The target is a bacterial macro domain-containing protein.

Target sequence: MGENEIFVFGSNVNGYHGGGAARFAMNNFGAVWGNGEGLQGSSYAIPTMEGLDNMQNAVKRFYLFARAHENYKFYVTPIACGIAGYKPEEIAPMFLEIAHLDNVFLPLSFWKVLTDKMLQL

Starting nanobody, numbered sequentially along its chain: QVQLVESGGGLVQAGGSLRLSCAASGRTSRTLIIGWFRQAPGKEREFVAAIVVSHGITYYADSVKGRFTISRDNAKNTVYLQMNSLKPEDTAVYYCAALSVGRTGDKPELVDYWGQGTQVTVSS

Predicted complex (target, then binder):
């Protein structure tokens, strides 16, 4: 990943980056143990382990951050679809407002959910 | 809020090519996906192709893969469908459609907008 490219991953609120995408972010992109949300190194943590309502609020905060930082490119993992166990169909809709930003790159599994809605037209 | 106008339809011989255009206007900044659908007489409307506005990711129906190409001109808010190797079974009215982010109360939702359609007729 380049200098302004940000790895966006799911975290618990305490920042215990012990597994999955969080451990990968810590090993490769400067994520910080104990930091559960926001920019850290070349990564951005979104809390995903505290329920869907809390996650939706965290995704909205990410939206505001990404919109305010147009010089960064954010590469979003399939947030909450690993260890947290959610399906893309449950999570991808939270990213609707983010999906129109030019500097945010959603995973193919989330785009499939969004494009499937077009197929149902 | 979003208006779509298709153009470029017409009559063409089998094996020929056409390029359809879909010009988007109005409140387009929240449009996520623009695509093409088609409907032949007596058949259900079917998906043809779509493009994600921000990143250019494309999707195609199996029946058109390798023959049709969807593209977008960012500067003009226009999406194109290049149709090559046309077959009589491609004869249909082609509609441009867009999915945009709207709101119902305080919740975001997808809202679809449609053009009026353009006729494509492929003669044998």
């Amino acid at each position: 990943m380049g200098e302004n490219e940000i790895f966006v991953f799911g975290s618990n609120v305490n920042g215990y980056h012990g597994g999955g995408a969080a451990r990968f972010a810590m090993n490769n992109f400067g994520a910080v143990w104990g930091n559960g949300e926001g920019l850290q190194g070349s990564s951005y943590a979104i809390p995903t382990m505290e329920g869907l309502d809390n996650m939706q609020n965290a995704v909205k905060r990410f939206y505001l951050f990404a919109r305010a930082h147009e010089n960064y490119k954010f590469y979003v993992t399939p947030i909450a679809c690993g260890i947290a166990g959610y399906k893309p169909e449950e999570i991808a809709p939270m990213f609707l407002e983010i999906a129109h930003l030019d500097n945010v790159f959603l995973p193919l599994s989330f785009w499939k959910v969004l494009t499937d809605k077009m197929l149902q037209l | 809020q979003v208006q779509l106008v298709e153009s470029g339809g017409g009559l063409v011989q089998a094996g020929g090519s056409l390029r359809l255009s879909c010009a988007a206007s109005g409140r387009t900044s929240r449009t996520l996906i623009i695509g093409w659908f088609r409907q032949a007489p007596g058949k259900e409307r079917e998906f043809v192709a779509a493009i994600v506005v921000s990143h250019g990711i494309t999707y195609y129906a199996d029946s058109v893969k390798g023959r049709f190409t969807i593209s977008r001109d960012n500067a003009k808010n226009t999406v194109y469908l290049q149709m090559n190797s046309l077959k009589p079974e491609d004869t249909a009215v082609y509609y441009c459609a867009a999915l945009s982010v709207g709101r119902t109360g305080d919740k975001p939702e997808l809202v679809d907008y449609w053009g009026q359609g353009t006729q494509v007729t492929v003669s044998s």

All structures and binding outcomes here are computed predictions, and none has been measured.

## Mutant 1: S54N, H55F

The S54N/H55F mutant is predicted to bind the target better than the starting nanobody. In CDR2, S54 only grazes the target, whereas the longer amide of N54 donates a hydrogen bond to the backbone of target H100. F55 gives up the histidine's bond to the backbone of target V104 but stays against target F105 and W111, aromatic neighbours that plausibly suit a nonpolar ring. Binder R30 also gains a hydrogen bond to target H100. Either swap could account for the gain, and both enter the parent sequence.

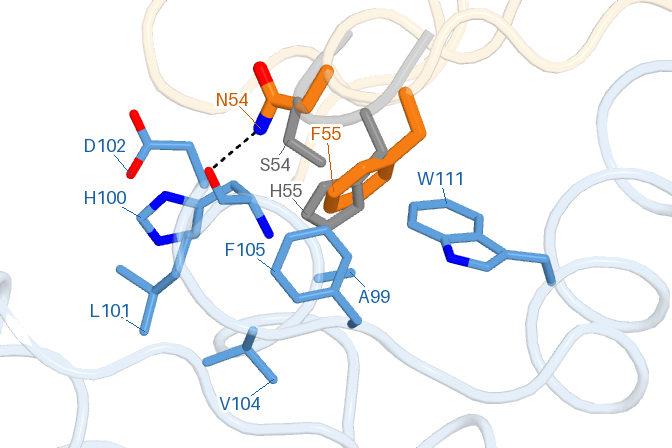
H55F and S54N near target H100, V104, F105 and W111, with old side chains gray, new ones orange and target residues blue. Dashes in these pictures mark polar contacts in a single prediction; only those that persist from model to model count as bonds in the text.

## Mutant 2: A98Y, D112W

Carrying A98Y and D112W, the binder is expected to attach far less firmly than the parent sequence. In the parent's CDR3, A98 brushes target M118 and D112 rests against target L121. The mutant cannot be placed reliably, so its contacts are unknown, though two large rings may crowd this patch. Neither swap is kept.

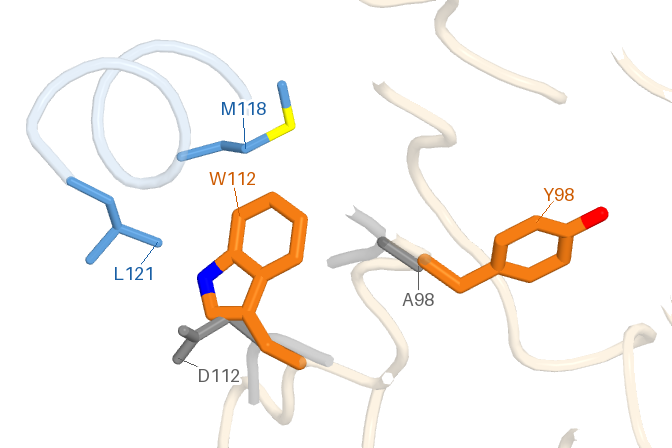
D112W and A98Y with target M118 and L121.

## Mutant 3: I34G, G35V, D112L

For I34G, G35V and D112L, the computed verdict is strongly detrimental. The parent's I34 and G35, in CDR1, only skim target M118, and the mutant has no dependable binding geometry. Removing one side chain and adding another beside it may disturb the nanobody's own core, masking any benefit of a leucine near target L121. The parent sequence stands.

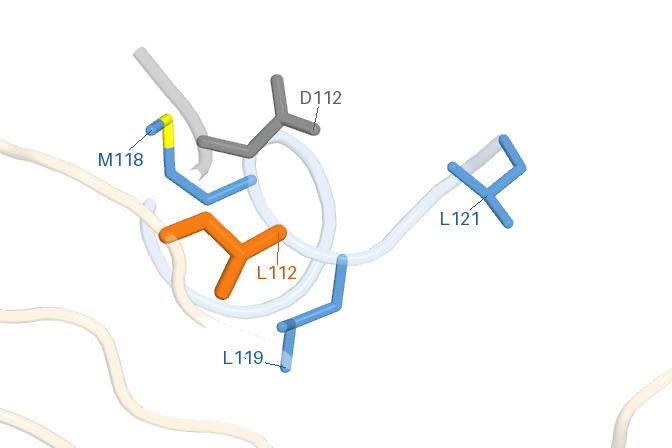
D112L with target M118, L119 and L121.

## Mutant 4: R30M, G35N, L99D

With R30M, G35N and L99D, the modelled complex appears far less stable than the parent's, and its arrangement is uncertain. Methionine cannot replace binder R30's salt bridge to target E97. L99D puts a charge where a CDR3 leucine lies against target K117, M118 and L121, and G35N adds a polar group near M118. Any of these could contribute, and all are dropped.

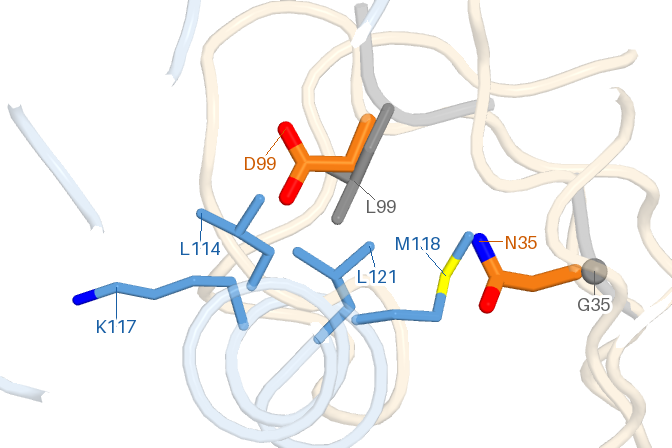
L99D and G35N, laid onto the parent's pose, with target L114, K117, M118 and L121.

## Mutant 5: F55K, D112M

The F55K/D112M change is predicted to hurt binding. No trustworthy placement emerges, but a charged lysine seems a poor substitute for the ring that meets target F105 and W111. The effect of methionine near target L121 cannot be separated out. The parent sequence keeps F55 and D112.

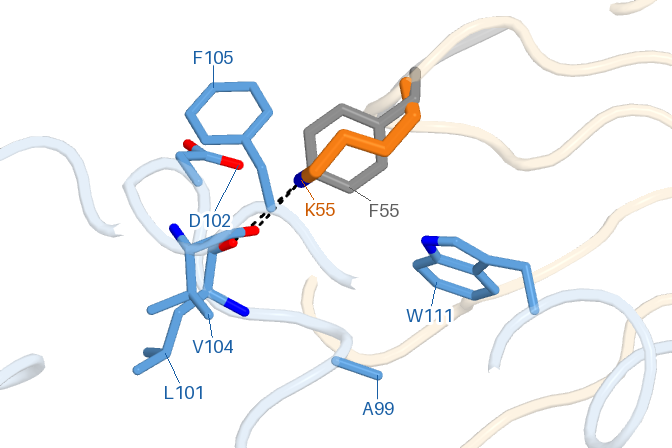
F55K with target V104, F105 and W111.

## Mutant 6: Y59S, E109V

The Y59S/E109V mutant probably binds better than the parent sequence, according to the prediction. In CDR2, serine loses the tyrosine's contact with target T115, while CDR3 position 109 stays at the fringe of target L96 as either glutamate or valine. These contacts do not explain the gain. Both swaps are carried forward.

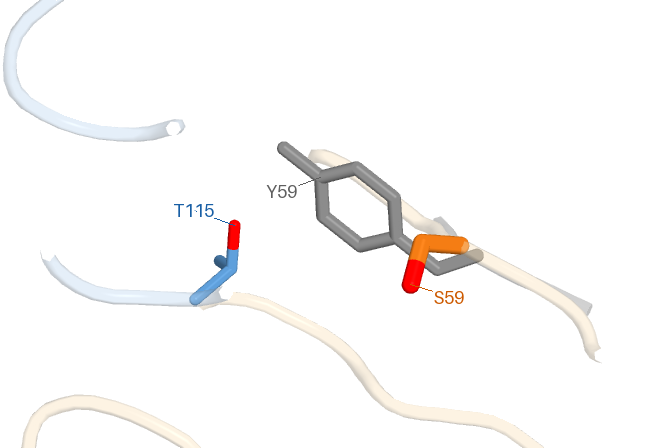
Y59S with target T115.

## Mutant 7: P108I, L110N

Carrying P108I and L110N, the binder is expected to hold the target far less firmly, and its position is unresolved. In the parent's CDR3, P108 sits against target E97, and L110 against target L96 and K117. Losing proline may loosen the loop, while asparagine offers less nonpolar surface to the target's leucine and the hydrocarbon stem of its lysine. Both swaps are discarded.

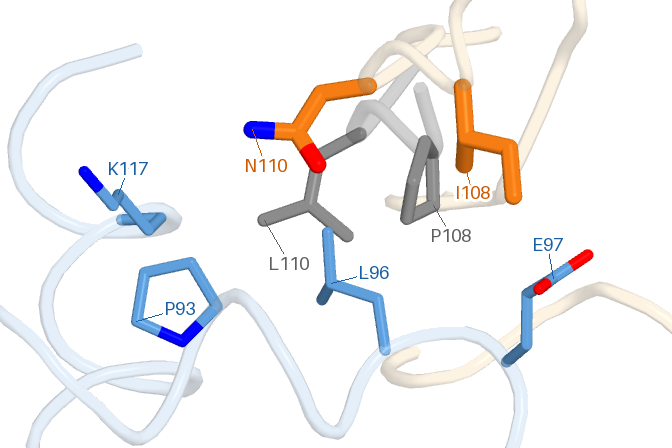
L110N and P108I, laid onto the parent's pose, with target P93, L96, E97 and K117.

## Mutant 8: N54T, L110Y

The predicted effect of N54T with L110Y is strongly detrimental. Binder Y110 keeps the leucine's partners, adds contact with target L114 and hydrogen-bonds to its backbone. The shorter T54, however, loses the bond to the backbone of target H100. That loss or a strained fit of the tyrosine could be responsible, so added contacts alone are a poor guide. The parent sequence is unchanged.

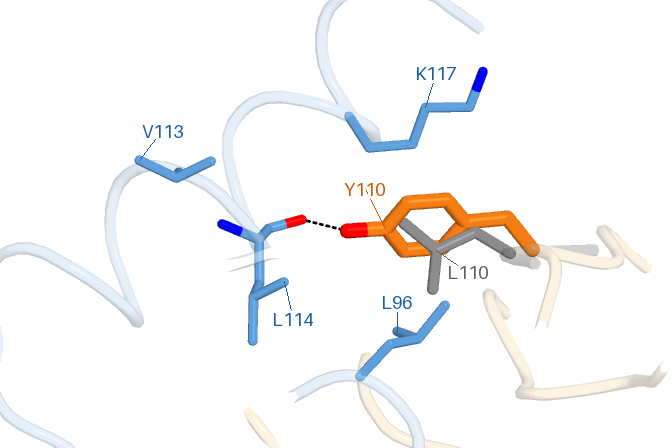
L110Y with target L96, V113, L114 and K117.

## Mutant 9: L32Y, S59Y, D106G

With L32Y, S59Y and D106G, the modelled complex appears more stable than the parent's. In CDR1, L32 touches target A99 and H100. Y32 reaches further, laying its ring against target L96, A99, W111 and L114 and hydrogen-bonding to the backbone of L96 and H100. Tyrosine seems well matched to a nonpolar site edged with backbone polar groups.

Binder Y59 restores contact with target T115. In CDR3, D106 has no lasting partner, whereas the backbone of G106 hydrogen-bonds to target Q56, perhaps aided by glycine's flexibility. Binder R30 loses its salt bridge to target E97. The three swaps share the credit and join the parent sequence.

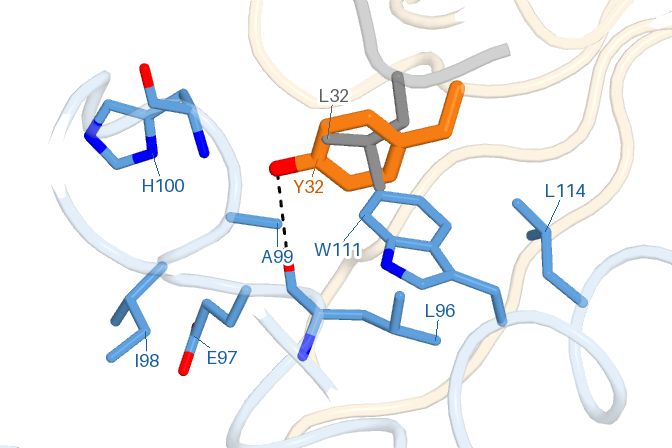
L32Y with target L96, A99, H100, W111 and L114.

## Mutant 10: V53W, L110T, D112G

The combination of V53W, L110T and D112G is predicted to hurt binding. In CDR2, neither valine nor tryptophan at 53 engages the target consistently. Binder L110 now lies against target L114 and K117, but the smaller threonine only brushes L96 and K117, and G112 lets go of target L121. Binder R30 regains its salt bridge, which apparently does not make up for the thinner packing. No swap is retained.

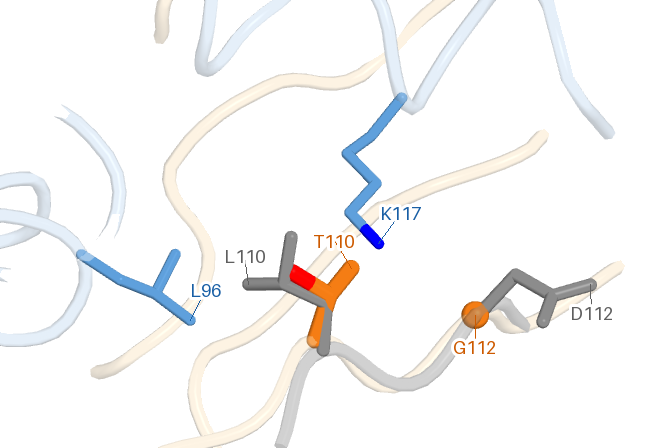
L110T and D112G, with the parent laid onto the new pose, beside target L96 and K117.

## Mutant 11: Y32S, G106K

The Y32S/G106K mutant is predicted to bind far worse, with no reliable docked structure. Serine is probably too short to reproduce the tyrosine's ring contacts and backbone bonds around target L96 and H100. Lysine may also restrict the loop shape that brings binder G106 to target Q56. The parent sequence stays.

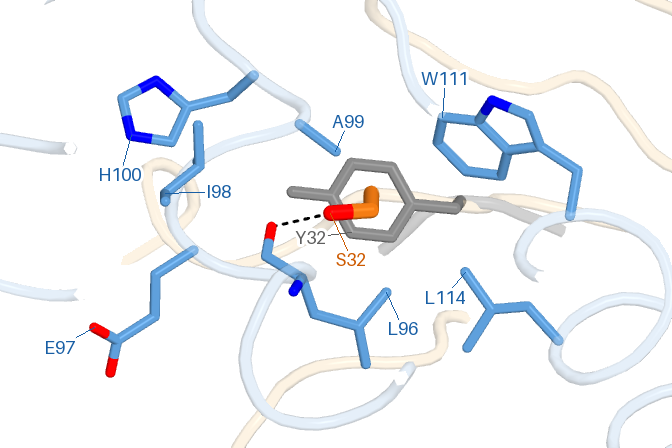
Y32S with target L96, A99, H100, W111 and L114.

## Mutant 12: V53W, L110T

Carrying V53W and L110T, the binder is expected to attach far less firmly and finds no convincing position. Reduced packing against target L114 and K117 is a plausible cause, though the bulky W53 may contribute. This pair fares worse than it does with D112G in mutant 10, a difference the contacts leave unexplained. It is set aside.

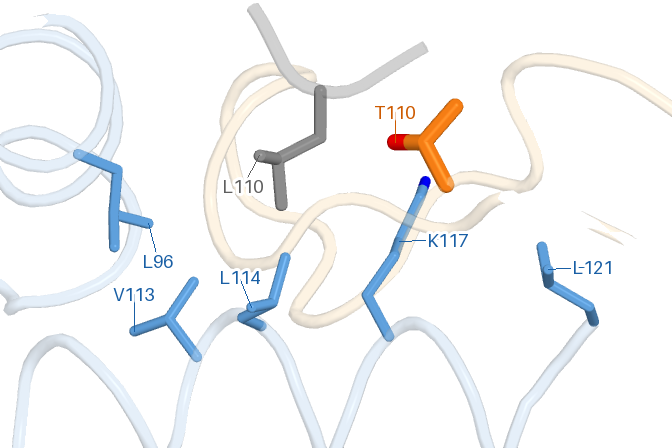
L110T, laid onto the parent's pose, with target L96, L114, K117 and L121.

## Mutant 13: I34V, L110T

For I34V with L110T, the computed verdict is strongly detrimental. Binder T110 makes no lasting contact where leucine meets target L114 and K117, V34 loses a faint touch on target M118, and binder Y32 parts from target A99. L110T recurs in weakened mutants, which makes it suspect, although it is never tested alone. Neither swap is adopted.

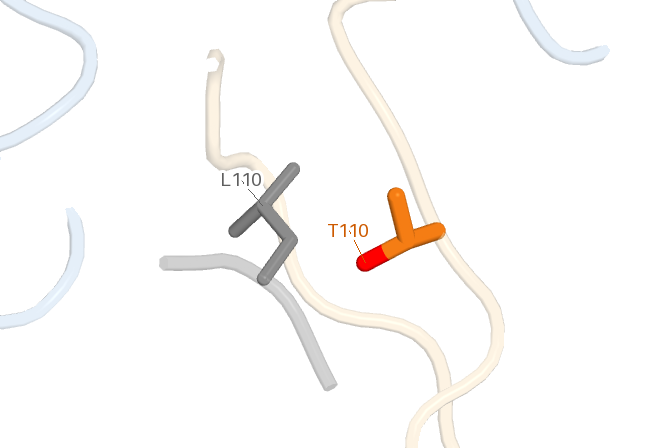
L110T, with the parent laid onto the new pose and no target residue close enough to draw.

## Mutant 14: Y32D, L99P

With Y32D and L99P, the predicted complex appears far less stable than the parent's, and its geometry is uncertain. Aspartate brings a charge to the tyrosine's largely nonpolar site. Proline may distort CDR3 and lacks the reach of binder L99 across target L114, K117, M118 and L121. The parent sequence is retained.

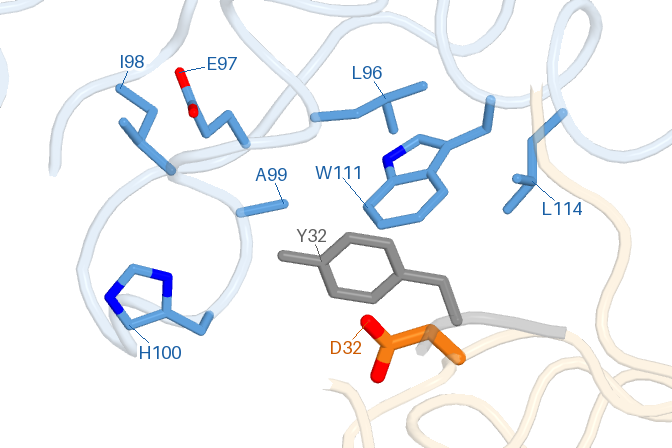
Y32D, laid onto the parent's pose, with target L96, A99, H100, W111 and L114.

## Mutant 15: I33A, L110T

The I33A/L110T change is predicted to hurt binding severely, and the mutant cannot be docked with confidence. In CDR1, the parent's I33 covers target L114, T115 and M118, while its L110 meets L114 and K117. Shrinking both probably leaves this helix poorly covered. Both swaps are rejected.

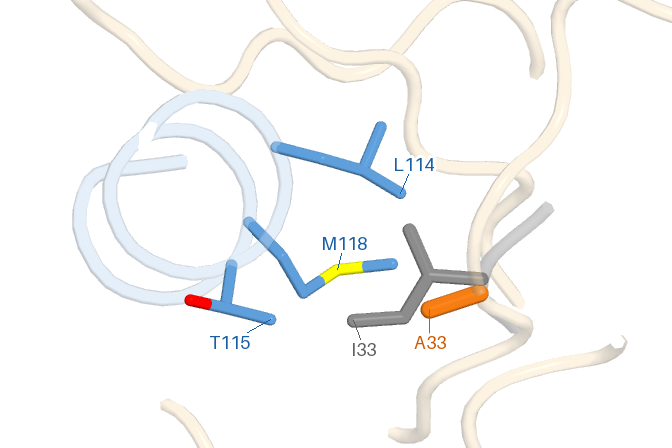
I33A, laid onto the parent's pose, with target L114, T115 and M118.

## What the predictions favor

The best design is mutant 9, which differs from the start by L32Y, S54N, H55F, D106G and E109V. It is predicted to bind far better than the starting nanobody, with moderate confidence in the modelled interface.

Final sequence: QVQLVESGGGLVQAGGSLRLSCAASGRTSRTYIIGWFRQAPGKEREFVAAIVVNFGITYYADSVKGRFTISRDNAKNTVYLQMNSLKPEDTAVYYCAALSVGRTGGKPVLVDYWGQGTQVTVSS

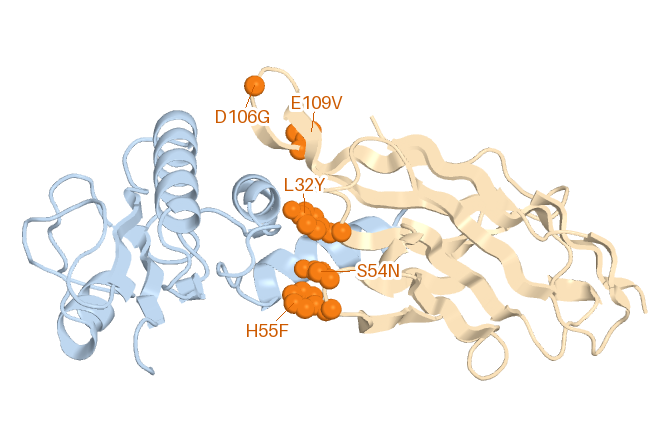
The final complex, with the target pale blue, the binder pale orange and side chains that differ from the start as orange spheres.

The predictions favor nonpolar cover for the target's helical stretch from W111 to L119 and for L121 beyond it. Binder I33, L99 and L110 supply aliphatic side chains there, joined by F55 against W111, Y59 against T115, and framework F37, F47 and W114 around M118, L119 and L121. At binder position 32 they favor tyrosine, which combines ring packing with bonds to the target backbone.

Around target E97, the preferred binder offers R103 for a salt bridge, R30 for a backbone hydrogen bond, and V101 and P108 for packing, with G106 reaching target Q56. Binder N54 belongs to a favorable pair, but its bond to target H100 is not among the final contacts.

Because every mutant combines swaps, the cautions are inferences. The predictions disfavor shrinking binder residues 32, 33 or 110, placing charge at 32, 55 or 99, putting proline at 99, and adding bulk at 35, 98 or 112. No replacement of binder L110, larger or smaller, appears in an improved design.